The target was a homeodomain-like domain-containing protein from Saccharopolyspora, possibly a single domain of it, and the binder was an antibody Fv.

Target sequence: MTERPDARPVTDRVRYRACLLGEQPAEVLDQADRERLVLALHALGWTDEQIAAHTRMTSYTTARIRARIGLAPRRPKARTT

Starting binder: VH: QVQLKESGPGLVAPSQSLSITCTVSGFSLTLFDVNWVRQPPGKGLEWLGMIEDKGNTYYNSALKSRLSISKDNSKSQVFLKMNSLHTDDTARYYCARSVVGALNYWGQGTTLTVSS VL: DIQMTQSPASLSASVGETVTITCRASGNIDDEFAWYQQKQGKSPQLLVYYAKFLQDGVPSRFSGSGSGTQYSLKINSLQPEDFGSYYCQHGDNSPYTFGGGTKLEIK

In silico complex, binder last:
């Protein structure tokens, strides 16, 4: 039995996971989960552009969320794709 | 830049208690989870526990009766306390930040030796 | 608690070879799965998160795969800097657990 409580409904966890994997657009998430997603991807080194492409948000929306939660933008790397 | 640094007593006698401090920089403890992991000499990694951004704690089931994790968000410090030390608690102790269940930044670790 | 069974425990290989390390979870972990490299005397470093994404700075010769209960790390064209220990870890639910490790040695 896990000790980590997960108070979110199962369908919310499935949606969050699908968005993290890039399988669904972030619009299926509520605002709190979109912020958690942006936080997680930023913490893993993703730029606003990379997050936007993966989650199918605009770079503007991604940057606005990142700024609201207090995170500095990441510098774009030399072309990775 | 994200950094974590462990500070502990180095040498402790059996039956006493361990206190190790993890001092973090480059991120807020109100946004990220911090984990404790140990590694006995020549052996593998053992997860000890974590404290979440909101303050909830979770522990290794085999050790939970002896462990306590707390933090001070304003000082950017996370604390590990372990009671009733045995010699087999001798290990290098790490703190690490986690994201999506992965420990993406680790401290250098601090060695604890439990010896008479 | 979910246990991670990592194999092999030890592996000898030559520079330029391709190796695969596997982990089996005792229960479904929904791809919250990571691989770590630890060089002698150093802290572990994240290689792969969420089963298949490479941590920033990890060479593309590393790849992770798997789902459900079975996961693999593949290292193509081994380089001298790849020798060391490798650990798998699940992070789906607490407690997190590590596999027993694989020591990758130069042949």

The site comprised a helical surface, including R17, L20, L21, L39, A40, A43, L44 and H54, together with loop residues such as W46, K77 and the N-terminal stretch from T2 to D6. Binder residues are labelled heavy or light and numbered sequentially along each chain; unlabelled residues belong to the target. All structures and effects on binding came from computation rather than experiment. Each trial altered the baseline, the best design up to that point.

## Trial 1

In heavy Y58W and light D30Y/S94P, the original residues respectively lay against P5, lay against R17 and formed a backbone hydrogen bond with E3. Bearing these changes, the binder was predicted to bind about as strongly, and the baseline stood. The pose shifted: the tryptophan covered R4 and P5, the tyrosine met R17, and the proline, lacking an amide hydrogen, only grazed R4. New salt bridges from light E32 and light D92 to R13 may have offset the lost bond.

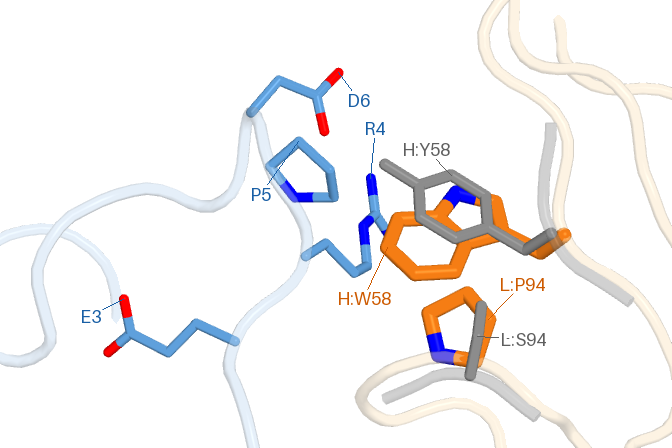
Heavy Y58W and light S94P beside target E3 to D6, with old side chains gray, new ones orange and target residues blue. Throughout, dashed lines are the polar contacts of just the one model drawn; the text follows the consensus of the predictions, so the two can differ.

## Trial 2

Heavy V99A shortened a valine nestled against A40, A43 and L44, while light Y49F removed the hydroxyl from a tyrosine that touched L44 and hydrogen-bonded to W46. With both in place, predicted engagement was far worse than for the baseline. No reliable pose emerged. Lost hydrophobic contact, the lost bond or both may have been responsible.

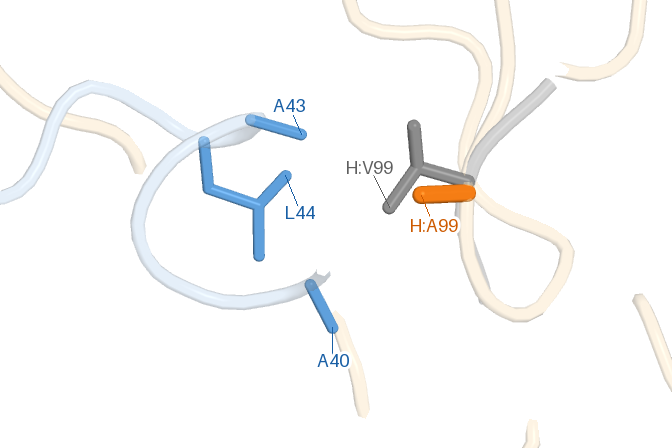
Heavy V99A with target A40, A43 and L44.

## Trial 3

Heavy L31Y replaced a leucine that brushed L39, I69 and L71, and light Y96E replaced a tyrosine without stable target contact. In silico, the pair lowered affinity. The new tyrosine rested on L39, and the glutamate found no partner. The contacts did not explain the loss, although a charge near the junction of the antibody chains could have been costly.

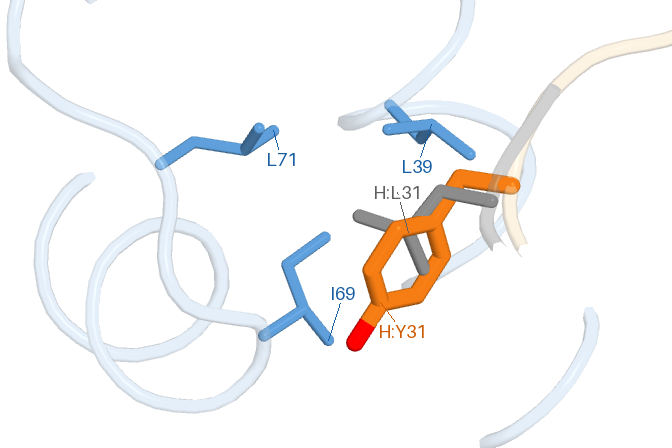
Heavy L31Y with target L39, I69 and L71.

## Trial 4

The changes were heavy E52W/V99M and light Y50F. Heavy E52 had no lasting contact, heavy V99 sat on A40, A43 and L44, and light Y50 spanned R17, L20 and L21. The modelled hold on the target was looser, and the binder could not be placed confidently. The longer methionine may have crowded the helix, but the added tryptophan and missing hydroxyl were also possible causes.

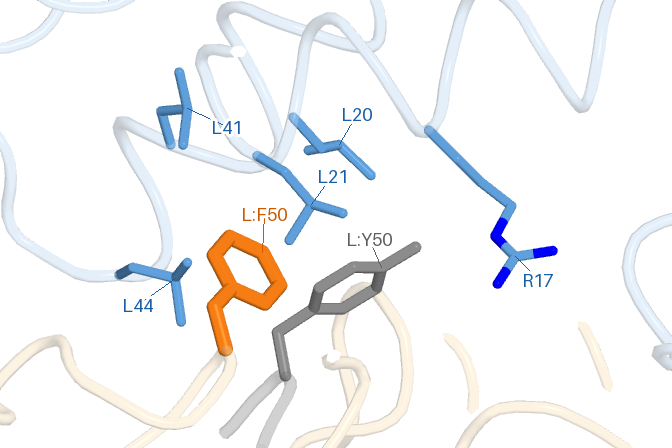
Light Y50F with target R17, L20, L21, L41 and L44.

## Trial 5

Heavy N104Y replaced an asparagine hydrogen-bonded to the backbone of A43, and light Y50D replaced the ring covering R17, L20 and L21. The resulting binder was predicted to bind far less strongly and had no dependable pose. Aspartate might complement an arginine, but it would cover two leucines poorly, and tyrosine may have been too bulky beside A43.

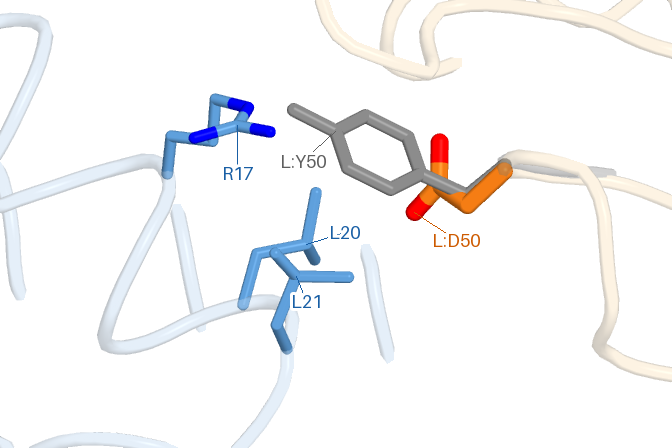
Light Y50D, laid onto the baseline pose, with target R17, L20 and L21.

## Trial 6

Heavy L31V shortened the leucine at the edge of L39, I69 and L71, while light D31Q/D56Y neutralized the aspartates paired with R17 and K77, respectively. With these in place, the target was predicted to be engaged less well. The pose was uncertain. Giving up charge pairing without a compensating contact was one plausible cause.

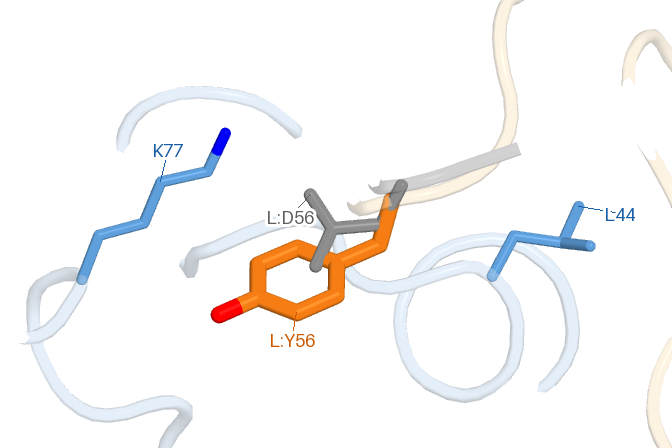
Light D56Y with target L44 and K77.

## Trial 7

Light D31K/Y49L reversed the charge paired with R17 and removed the tyrosine that contacted L44 and bonded to W46. Computed affinity fell sharply, and no convincing pose was found. Lysine could have repelled R17, while leucine, like the phenylalanine tried earlier, could not preserve the hydrogen bond to W46.

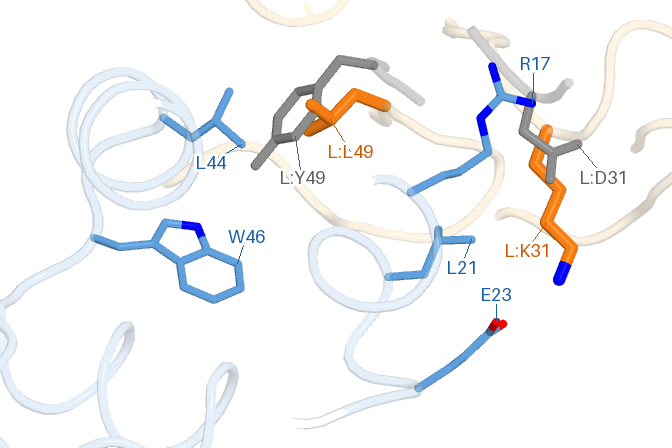
Light Y49L and D31K with target R17, L21, E23, L44 and W46.

## Trial 8

Heavy V100L lengthened a valine that touched L20, and light Y96W enlarged a ring with no steady target contact. The predicted hold was tighter, and this design became the baseline. The leucine reached A40 and L44 as well as L20, probably filling the hydrophobic space between the helices more completely. Heavy Y58 gained a hydrogen bond to the R4 backbone, and heavy N104 settled against L44. The tryptophan made no stable contact but could have helped indirectly.

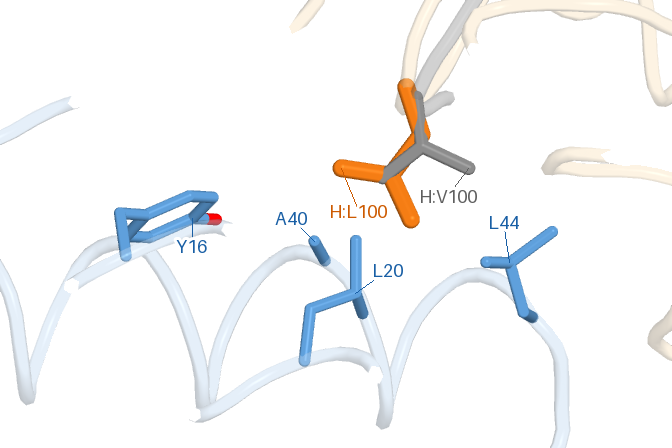
Heavy V100L with target Y16, L20, A40 and L44.

## Trial 9

Light F53I/S94G replaced a phenylalanine now lying against L21, W46 and H54 and a serine now resting on P5. Bearing these changes, the binder was expected to bind less strongly. The isoleucine lost regular contact with the target, and the glycine only skimmed T2 and E3. A branched aliphatic group probably lacked the reach of the flat ring, and glycine may have loosened its loop.

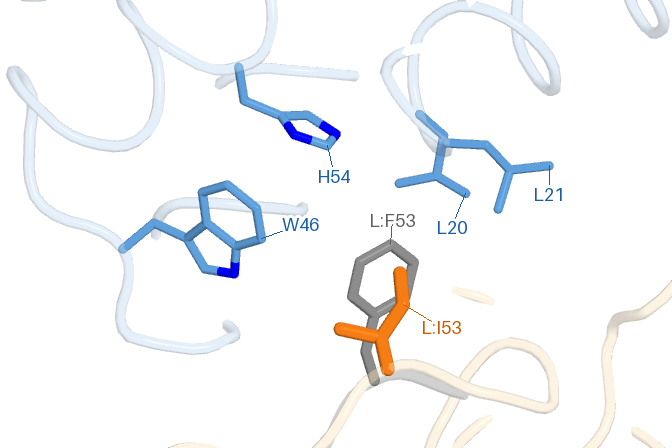
Light F53I with target L20, L21, W46 and H54.

## Trial 10

Light K52N/W96Y replaced a lysine that grazed L21 and restored the original tyrosine at a position without steady contact. Modelled engagement was worse than for the baseline. Neither new residue held the target, and heavy Y58 lost its bond to R4 and its contact with P5. Because that bond had appeared alongside light W96, the tryptophan may have supported this region, although neither trial isolated it.

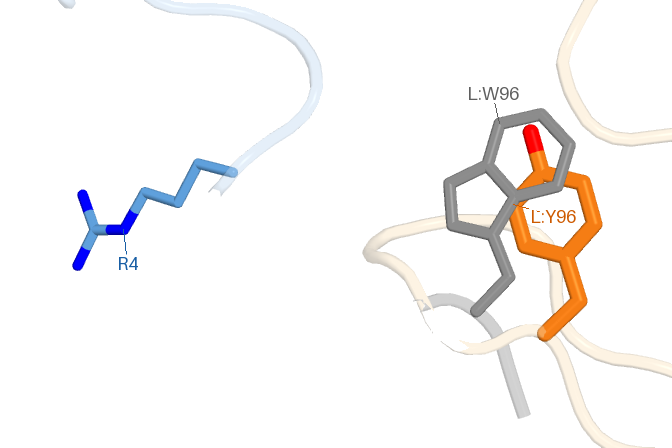
Light W96Y with target R4.

## Trial 11

In heavy M50E/E52D/V99W, the methionine had no consistent contact, the glutamate lightly touched R4 and P5, and the valine lay on A40, A43 and L44. In silico, the combination greatly lowered affinity and left the pose unresolved. Small alanines let a partner approach a helix closely, so tryptophan probably found too little room. The extra charge at heavy 50 may also have contributed.

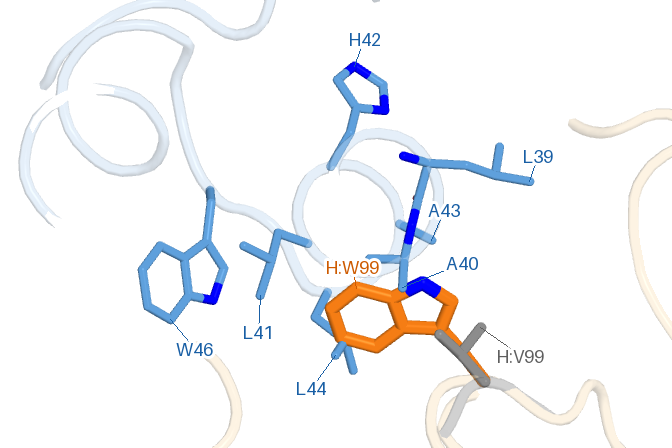
Heavy V99W, laid onto the baseline pose, with target L39 to L44 and W46.

## Trial 12

Heavy E52W/V99Y put aromatic rings in place of the glutamate near R4 and P5 and the valine against A40, A43 and L44. The predicted hold was far looser, again without a trustworthy pose. Smaller, longer and aromatic replacements for heavy V99 had now all accompanied losses, suggesting a close fit for valine, though none was tested alone.

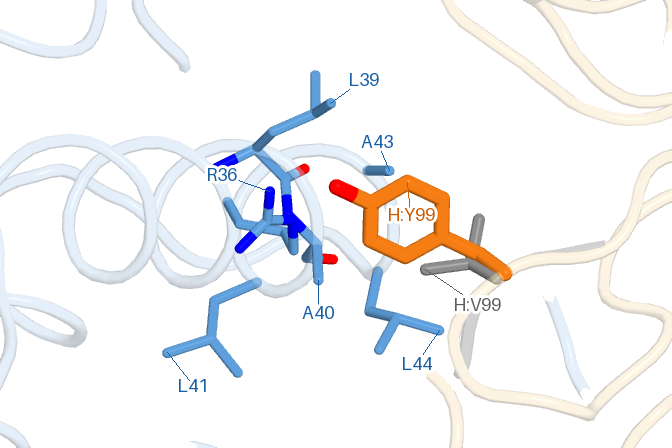
Heavy V99Y, laid onto the baseline pose, with target R36, L39, A40, L41, A43 and L44.

## Trial 13

Light D30Y/E32V/D92Q removed acidic residues that each formed a salt bridge with R13 in the baseline. The binder was predicted to bind with essentially unchanged strength, and the changes were not kept. The tyrosine brushed R17, while the valine and glutamine had no persistent contacts. The R13 bridges apparently added little, perhaps because exposed charges interact nearly as well with water.

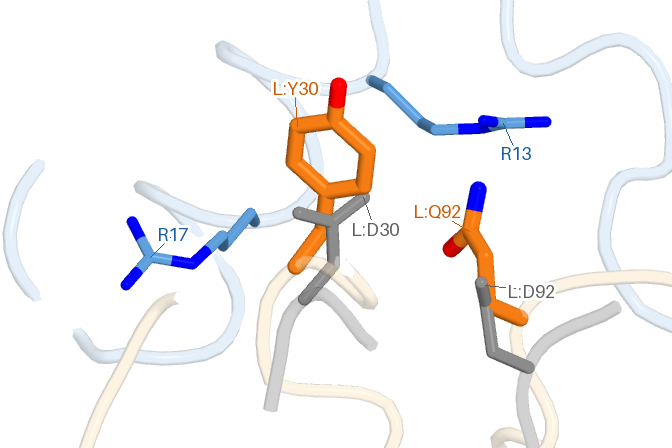
Light D92Q and D30Y with target R13 and R17.

## Trial 14

Heavy M50Q/R97W exchanged a methionine without stable contact and an arginine hydrogen-bonded to the backbone of A43. With both in place, computed engagement was far worse, and the binder had no well-defined position. A rigid ring at the base of heavy CDR3 may have distorted the loop carrying heavy V99 and heavy L100, though the glutamine could not be ruled out.

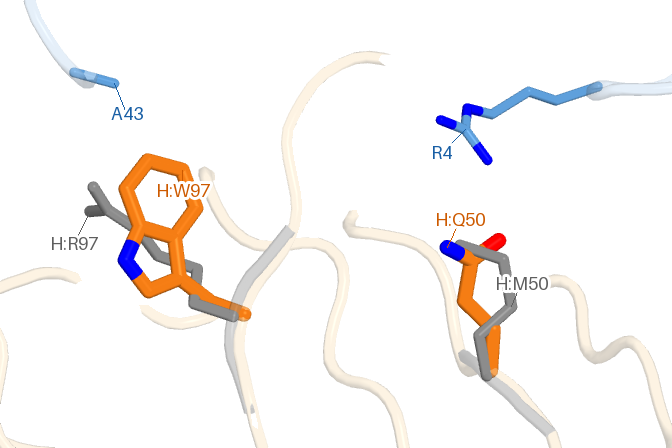
Heavy R97W and M50Q, laid onto the baseline pose, with target R4 and A43.

## Trial 15

Light Q55A/D92Y trimmed a glutamine that scarcely reached L44 and replaced an aspartate paired with R13. The pair raised predicted affinity and was carried into the baseline. The alanine made no steady contact, whereas the tyrosine lay against R4 and formed a backbone hydrogen bond with it. An aromatic face suits the long arginine side chain and may have been worth more than the R13 bridge, but its share of the gain was not isolated.

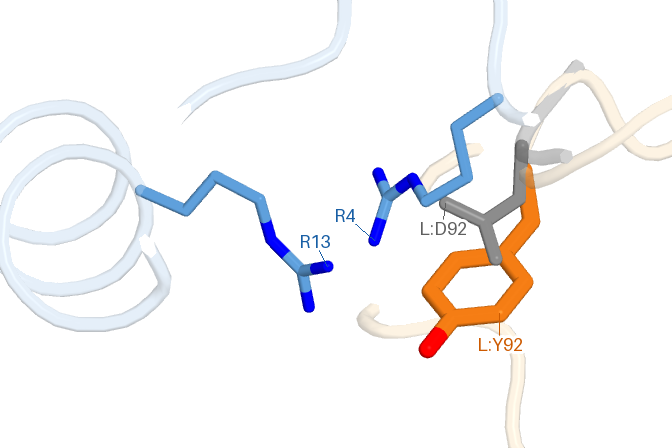
Light D92Y with target R4 and R13.

## Trial 16

Heavy F32Y added a hydroxyl to the ring on L39 and A43, and light F53W enlarged the ring on W46 and H54. The modelled hold was looser. The tyrosine kept the same partners, but the tryptophan moved to L20 and L21. Although light Y50 gained a hydrogen bond to R17, those from heavy E52 to D6 and light Y92 to R4 disappeared, and heavy R97 approached the like-charged R74. Added bulk may have displaced the binder.

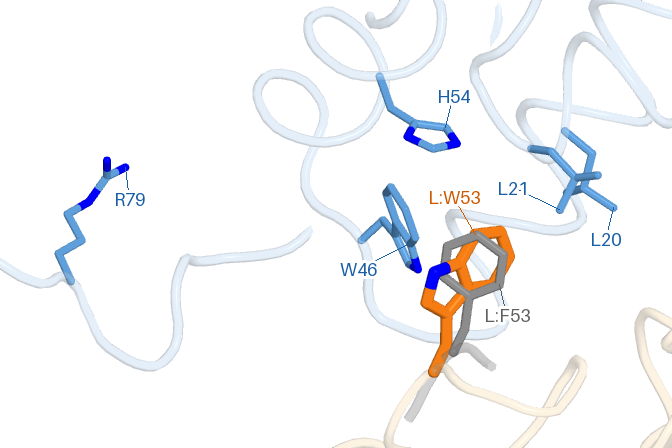
Light F53W with target L20, L21, W46, H54 and R79.

## Trial 17

Heavy L31Y revisited the leucine bordering L39, I69 and L71, now with light A55S at a position lacking steady contact. This variant was predicted to bind less strongly. The tyrosine again rested on L39, and the serine found no partner. The contacts offered no clear explanation, but heavy L31Y had now accompanied a loss in two settings.

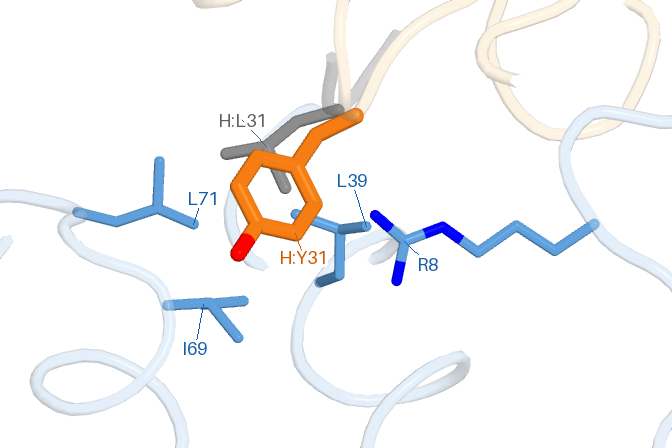
Heavy L31Y with target R8, L39, I69 and L71.

## Trial 18

Heavy N104D replaced the asparagine that bonded to A43 and touched L44. Light D31L/F33L replaced the aspartate paired with R17 and a phenylalanine without stable target contact. With these in place, predicted engagement was better, and all three were kept. Heavy D104 only grazed A43 and L44, and light L33 made no steady contact. Light L31 settled on L21, while light D30 traded a backbone hydrogen bond to R17 for a salt bridge and side-chain contact. The binder thus plausibly gained hydrophobic contact while keeping R17 paired, although the individual effects remained unresolved.

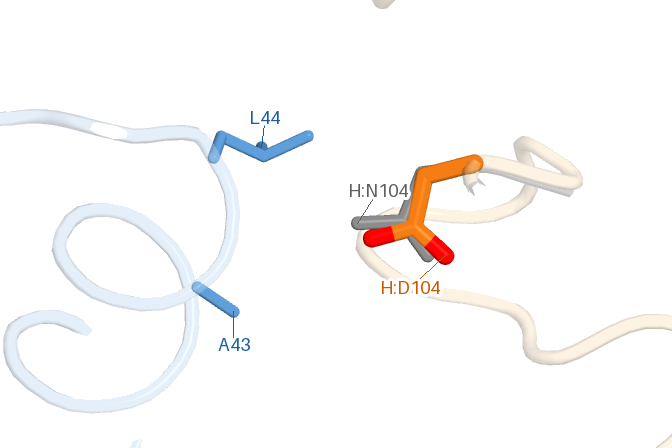
Heavy N104D with target A43 and L44.

## The final design

The best design combined heavy V100L/N104D with light D31L/F33L/Q55A/D92Y/Y96W. It was predicted to bind far better than the starting antibody, with moderate confidence in the modelled interface.

Final binder: VH: QVQLKESGPGLVAPSQSLSITCTVSGFSLTLFDVNWVRQPPGKGLEWLGMIEDKGNTYYNSALKSRLSISKDNSKSQVFLKMNSLHTDDTARYYCARSVLGALDYWGQGTTLTVSS VL: DIQMTQSPASLSASVGETVTITCRASGNIDLELAWYQQKQGKSPQLLVYYAKFLADGVPSRFSGSGSGTQYSLKINSLQPEDFGSYYCQHGYNSPWTFGGGTKLEIK

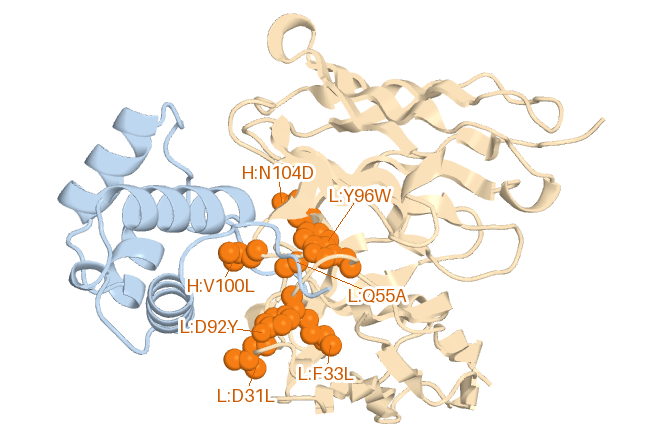
The whole final complex, with the target pale blue, the binder pale orange and side chains differing from the start as orange spheres.

## What the predictions favored

The predictions favored closely fitted hydrophobic side chains on the target's helices: a compact valine at heavy 99 against A40, A43 and L44, and a leucine at heavy 100 reaching Y16, L20, A40 and L44. Aromatic rings surrounded this core, with heavy F32 on L39 and A43, light Y50 across R17, L20 and L21, light F53 against L21, W46 and H54, and light Y49 on L44, hydrogen-bonded to W46. Light L31 added cover for L21.

At the target's N-terminus, the preferred design placed tyrosines at heavy 58 and light 92, supported by hydrogen bonds from heavy E52 and light S94 to the target backbone and perhaps indirectly by light W96. Acidic residues at light 30, 32 and 56 met R17, R4 and K77, respectively, whereas pairing with R13 appeared dispensable.

The predictions disfavored designs that resized heavy V99 or light F53, replaced light Y49 or light Y50, put large rings at heavy 31, 97 or 104, or set a positive charge beside R17. Since every trial combined changes, these preferences were inferences from groups of changes.